Nanobody variants against the thioester hydrolase YbgC

The target is the bacterial acyl-CoA thioester hydrolase YbgC.

Target sequence: MLETLTPIRVRYAETDAMGIVHHAVYPVWMELGRSEFLRAQGQGYSEWEAQGIFMSVGELKVRYRSPARYDELVQVRTWLKEAGRRRVVFGYEVTRDGQRLAEGESIHIVTGPDGRARVLPDALLAQVAGAVRS

Starting nanobody, numbered sequentially along the chain: EVQLLESGGGEVQPGGSLRLSCAASGFTLGDYTMSWYRQAPGKQREWVSVITADGKIKYAESVKGRFTISRDNAKNTLYLQMSSLRAEDTAVYYCTSVTNDDEDPDELSLYWGQGTLVTVKP

This is the structural model for those sequences.
């Protein structure tokens, strides 16, 4: 899959007193999109971790364009911008009915369970390498 | 010059079988991780199977038990034996190779064949 679309119904608890989604919610939505993207490639995060491979967030950028509101249906579009042995970069776009609400990028360092840098095994890399979108 | 050439696609009835071949030139196939990908009409490209240089094999859940990846190093050829074919297996199938960049071991070279079409009649 070159990209995944992850639908999210905005929850009341995600909004402020004006019914607008708090800016800190978007990284949580992006994490869900990232998890579903990897699952679509054949193995989710839990299966990577069972093989001793963790993706630690090194950098996260979010640019906010328009607000989301309670009970709206948003889509998180997730894709791989880069996949290498030591790091992975994801792109994100949050939309409502085709209108861009936010965009983002996250940089992940491949680590072991001890937090030390590791290389992504070839079998896992092969599952995602063909999905990289520039 | 690395080249990958797929063959063996064609039309088949549901439940039928096909064997796809991927002839490699410009490198020794058995030294690298080799994969099959497919792209159905109107759909995104998806991973199907992998065989690593040391012989580790994995399959996508949708093909597990029906497809078998193998290689013949003497012929420098990768194979995908497909059986119990279904309409949803209709796609262009691509052979890929993942190699290291000799100057930077963290960089990848990903090579693609031209694809071979498999059509499973409805």
């Amino acid at each position: 899959m070159l990209e995944t679309l992850t639908p999210i119904r905005v929850r009341y608890a995600e909004t402020d007193a004006m019914g607008i989604v708090h800016h800190a919610v978007y990284p949580v939505w992006m994490e869900l999109g990232r998890s579903e993207f990897l699952r679509a490639q054949g193995q989710g995060y839990s299966e990577w971790e069972a093989q001793g491979i963790f993706m630690s967030v090194g950098e996260l950028k979010v640019r906010y364009r328009s607000p989301a509101r309670y009970d709206e249906l948003v889509q998180v579009r997730t894709w791989l911008k880069e996949a290498g042995r030591r790091r992975v970069v994801f792109g994100y776009e949050v939309t409502r009915d085709g209108q861009r609400l936010a965009e983002g990028e996250s940089i992940h360092i491949v680590t072991g369970p001890d937090g030390r840098a590791r290389v992504l095994p070839d079998a896992l890399l092969a599952q995602v390498a063909g999905a990289v979108r520039s | 010059e690395v080249q990958l050439l797929e063959s063996g696609g064609g039309e088949v009835q549901p439940g039928g079988s096909l064997r796809l071949s991927c002839a490699a030139s410009g490198f020794t196939l058995g030294d690298y991780t080799m994969s099959w990908y497919r792209q159905a009409p109107g759909k995104q490209r998806e991973w199907v199977s992998v065989i690593t240089a040391d012989g580790k094999i994995k399959y996508a859940e949708s093909v597990k038990g029906r497809f078998t990846i193998s290689r013949d190093n003497a012929k420098n050829t990768l194979y995908l034996q497909m059986s119990s074919l279904r309409a949803e297996d209709t796609a262009v199938y691509y052979c890929t190779s993942v190699t290291n960049d000799d100057e930077d071991p963290d960089e990848l070279s990903l090579y693609w064949g031209q694809g071979t079409l498999v059509t499973v009649k409805p």

All structures and outcomes below are computed predictions that have not been checked by experiment.

The first candidate, D54S/L110D, ranks worse than the starting design. Binder D54 in CDR2 has no lasting contact with the target, while L110 in CDR3 rests against target A129. The model cannot place the mutant reliably. A charge next to a small nonpolar residue is a plausible cause, although the two mutations are not separated.

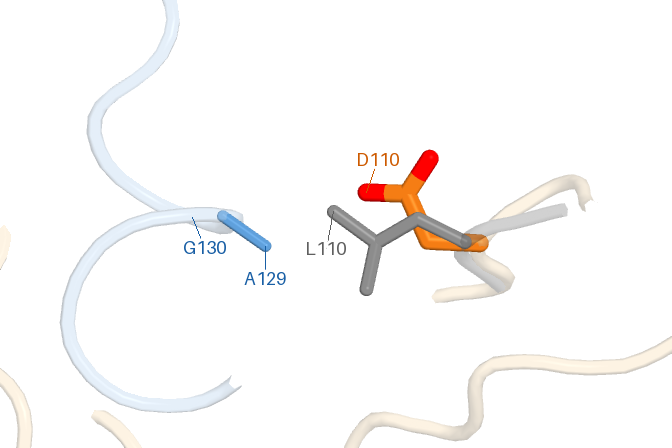
L110D near target A129 and G130, overlaid on the earlier pose, with the old side chain gray, the new one orange and target residues blue. These views use one predicted model apiece and draw its polar contacts as dashes; a bond that most other predictions lack is treated as absent in the text.

K58G, in CDR2, is predicted to be neutral. The lysine hydrogen-bonds to target Q51 and lies against A123, and glycine keeps neither contact. These interactions apparently add little net benefit, and the starting sequence remains the working design.

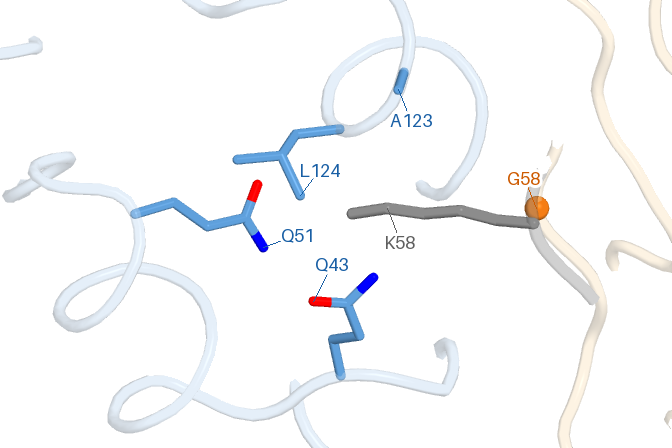
K58G with target Q43, Q51, A123 and L124.

With S35G/D106R, predicted binding is reduced. Binder S35 in CDR1 only grazes target A126, whereas D106 in CDR3 lies against target R86 and forms a salt bridge with it. An arginine here could repel R86, but no dependable pose emerges, and the glycine could equally be responsible.

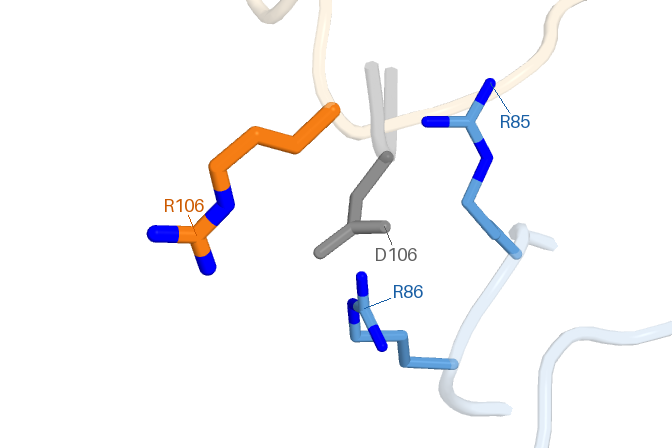
D106R with target R85 and R86.

V98L improves predicted binding. Valine at this CDR3 position makes no consistent contact, but leucine, one carbon longer, reaches L125 on a target helix. The added hydrophobic contact probably explains the gain, which comes even as binder D106 stops packing against target R86. This candidate becomes the working design.

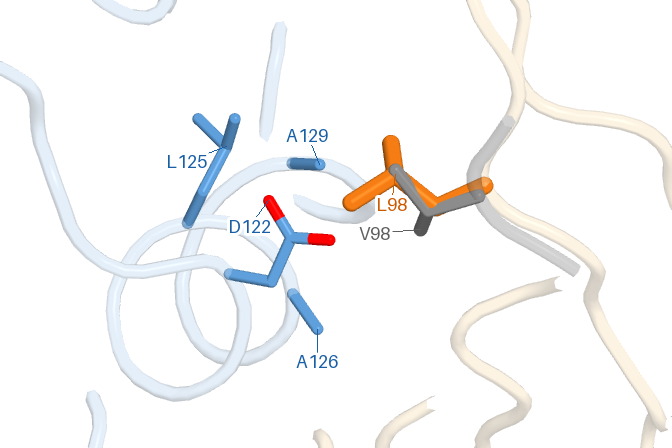
V98L with target D122, L125, A126 and A129.

V50M/N100Q leaves predicted binding unchanged. In CDR2, V50 touches target A123 and A126, while methionine touches only A123. In CDR3, glutamine gives up the hydrogen bond from N100 to target R85. Binder T33 also loses its hold on target D122, and D106 its salt bridge, but binder D106 and E107 gain contacts with the target loop at G84 and R85. Gains and losses may cancel, and neither mutation is kept.

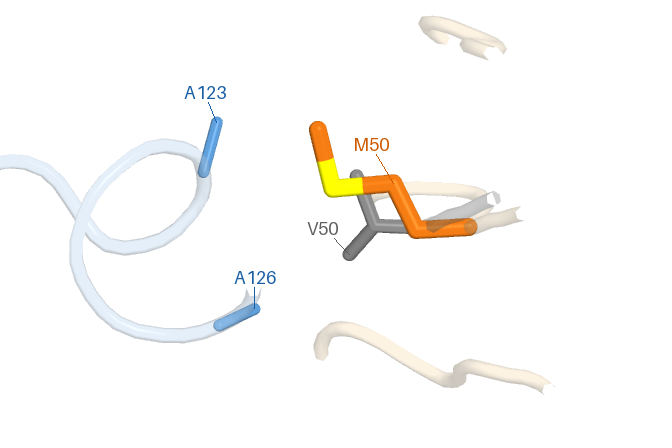
V50M with target A123 and A126.

The predicted effect of D106N/L110D is strongly negative. The pair removes the charge that pairs with target R86 and puts a carboxylate where leucine covered target A129. With no trustworthy model of the complex, the loss cannot be divided between them.

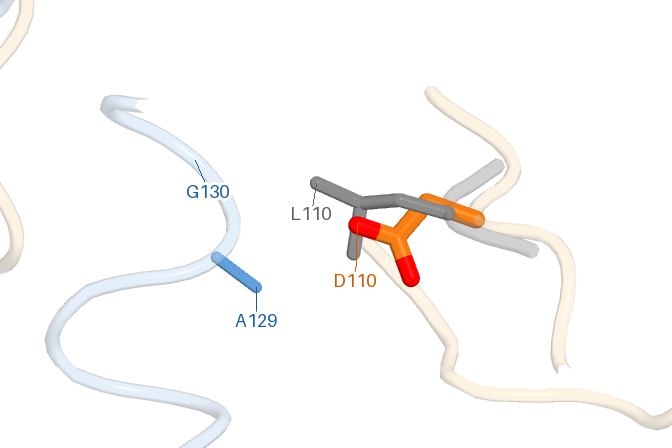
L110D overlaid on the earlier pose, near target A129 and G130.

L98N/D106S ranks far worse than the working design. Asparagine is close to leucine in size but polar, so it is probably a poor partner for target L125. Serine also cannot form the salt bridge to target R86. Either change may contribute, and the binder's placement is uncertain.

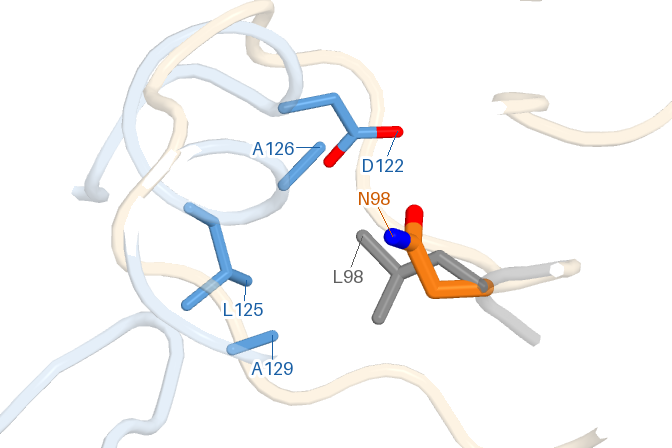
L98N overlaid on the earlier pose, near target D122, L125, A126 and A129.

S35G on its own is predicted to be strongly deleterious. The serine's faint contact with target A126 does not explain so large an effect, and the mutant has no reliable pose to inspect. Perhaps serine supports the nanobody's own binding face in a way that flexible glycine cannot. The result also shows why the earlier S35G/D106R loss cannot simply be blamed on arginine.

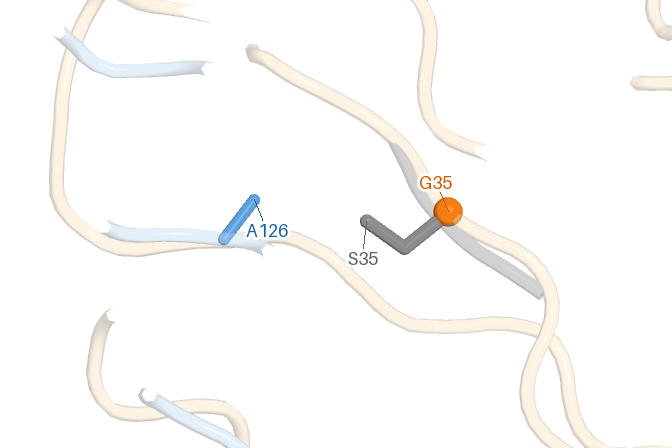
S35G overlaid on the earlier pose, beside target A126.

For T52N/D106N, predicted binding is greatly reduced. Binder T52 in CDR2 sits against target D122 and A123, and asparagine lacks the branched shape and methyl group that may suit this spot. The charge facing target R86 disappears too. The model settles on no clear arrangement, leaving each mutation's share unknown.

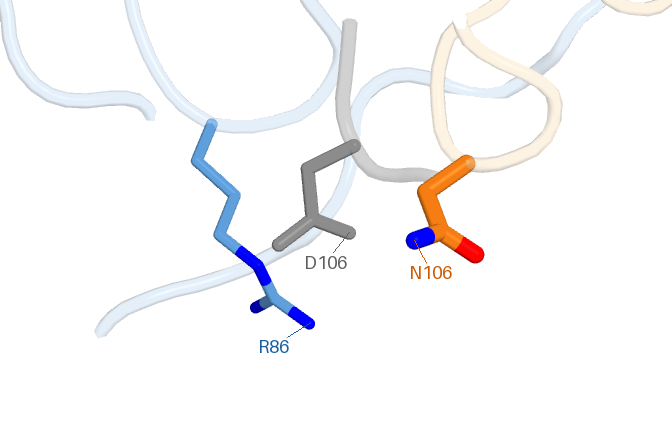
D106N overlaid on the earlier pose, beside target R86.

S35Y/V50I has a large negative predicted effect. Both binder positions face target A126, and V50 also meets A123. Enlarging both side chains may crowd this helix, though there is no credible pose to confirm it. The working design still carries only V98L.

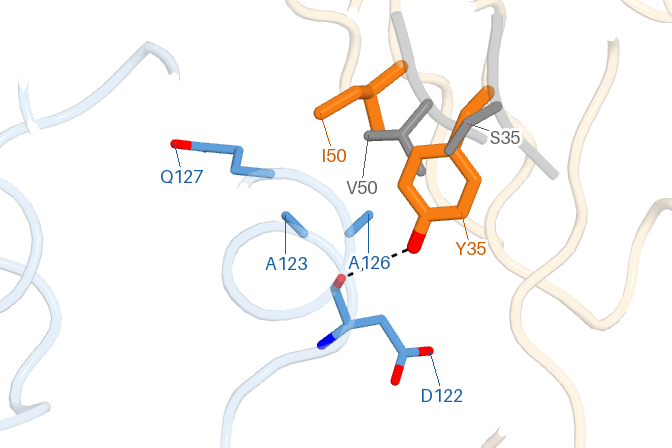
S35Y/V50I with target D122, A123, A126 and Q127.

K58D/L108V is predicted to be beneficial. Binder position 58 trades its contacts with target Q51 and A123 for a hydrogen bond to target Q43. In CDR3, the shorter V108 keeps the contact with target L125 and also meets R85, while binder D106 again lies against target R86. The gain could come from the new hydrogen bond, a closer fit of CDR3, or both. Both mutations join the working design.

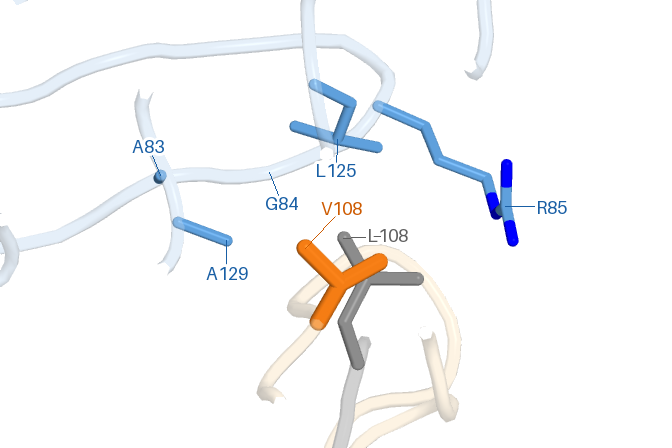
L108V with target A83, G84, R85, L125 and A129.

D58K/L110D ranks worse. The restored lysine returns to target Q51 and A123 at the cost of the bond to Q43. Aspartate at binder position 110 only brushes target A129, where leucine covered both A129 and G130. Every candidate containing L110D has lost ground, which suggests that this patch prefers a nonpolar partner, although the mutation always comes with another.

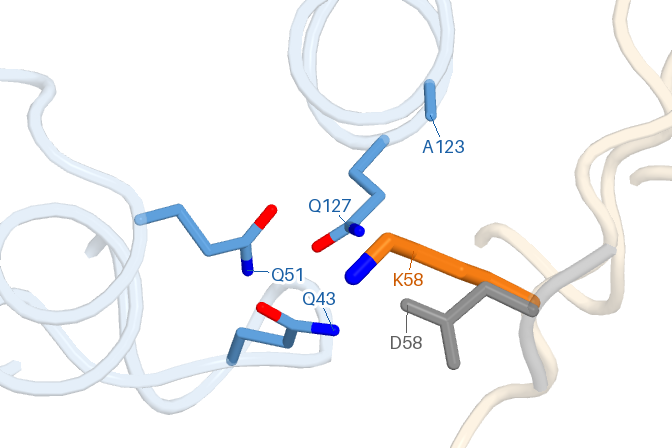
D58K with target Q43, Q51, A123 and Q127.

L110Y reduces predicted binding. Tyrosine keeps the contacts with target A129 and G130, reaches A126 and hydrogen-bonds to its backbone, so the contacts alone do not account for the loss. The large ring may fit awkwardly against the helix, or burying its hydroxyl may cost more than the bond returns. Extra contacts need not make a better design.

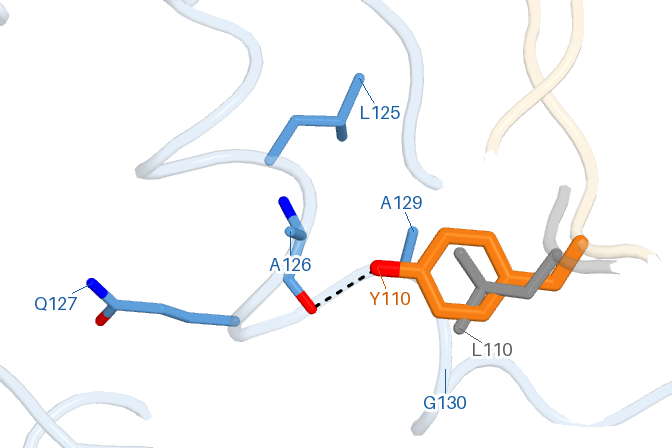
L110Y with target L125, A126, Q127, A129 and G130.

D58L/E107T ranks about level with the working design. Leucine exchanges the hydrogen bond to target Q43 for nonpolar contact with A123. In CDR3, E107 lies against the like-charged target E82, and threonine removes that repulsion while only skimming target E82, A83 and G84. Binder V108 shifts from target R85 to A83. These trades may offset one another, and the pair is not carried forward.

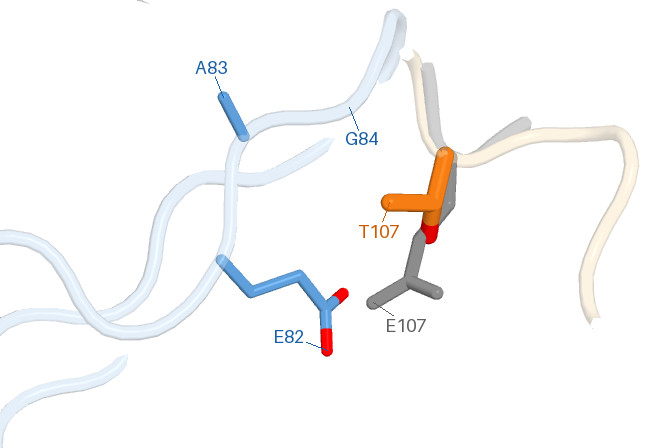
E107T with target E82, A83 and G84.

The predicted effect of D106W/L110V is positive. Tryptophan gives up the salt bridge but keeps the backbone hydrogen bond to target R85, still lies against R86 and extends to V119. Valine at binder position 110 retains target A129 but no longer touches G130. Elsewhere, binder T52 gains contact with target D122, the backbone of binder P105 bonds to target R85, and binder Y37 loses a bond to the backbone of target Q127. The salt bridge is thus dispensable in this setting, perhaps because a broad ring supplies packing that asparagine and serine cannot, though the gain belongs to the pair. Both mutations are kept.

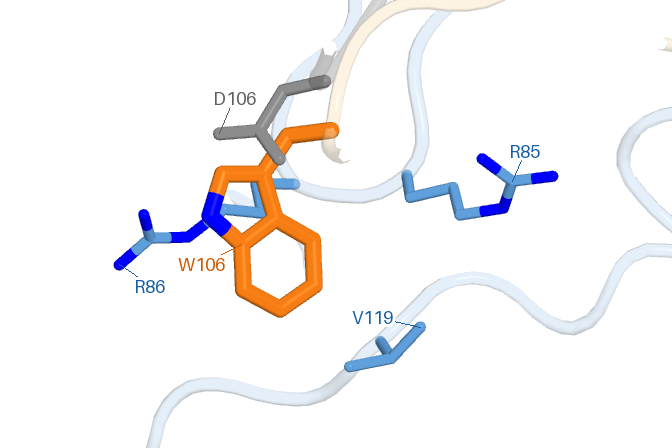
D106W with target R85, R86 and V119.

This candidate is the best overall, carrying K58D/V98L/D106W/L108V/L110V. It ranks far better than the start, and its interface is predicted with moderate confidence.

Final sequence: EVQLLESGGGEVQPGGSLRLSCAASGFTLGDYTMSWYRQAPGKQREWVSVITADGKIDYAESVKGRFTISRDNAKNTLYLQMSSLRAEDTAVYYCTSLTNDDEDPWEVSVYWGQGTLVTVKP

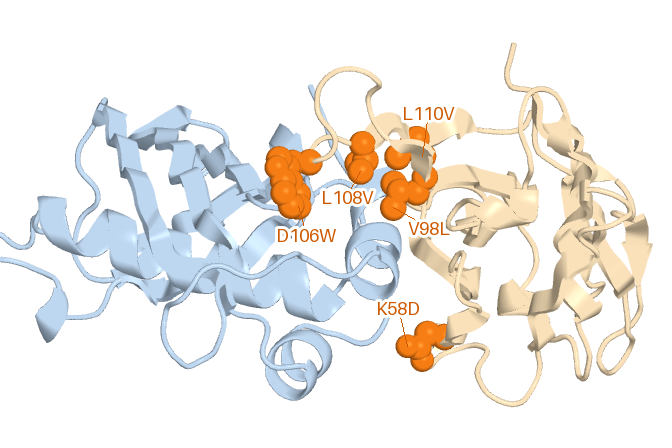
The whole final complex, with the target pale blue, the binder pale orange and side chains that differ from the start as orange spheres.

The predictions favor a binder that covers the target helix from D122 to G130 with nonpolar side chains of modest size. Leucine at binder position 98 reaches target L125 and is the only gain traced to a single mutation. Binder V108 shares that contact, V110 meets target A129, and V50 and T52 lie around target A123. Along the same helix, binder T33 bonds to target D122, and the framework aromatics Y37, W47 and W112 add packing, while framework Q44 and R45 hold the target's N-terminus. These last six positions are never varied, so their roles rest on modelled contacts alone.

Beside the helix, the favored design has tryptophan at binder position 106 against target R86 and V119, CDR3 hydrogen bonds to target R85, and aspartate at the fairly tolerant position 58, bonded to target Q43. The predictions argue for keeping the binder's small S35, and against glycine there or tyrosine at 110. On the weaker evidence of paired mutations, they also disfavor aspartate at 110, asparagine at 98 or 52, added bulk at 35 and 50 together, and small uncharged polar residues at 106.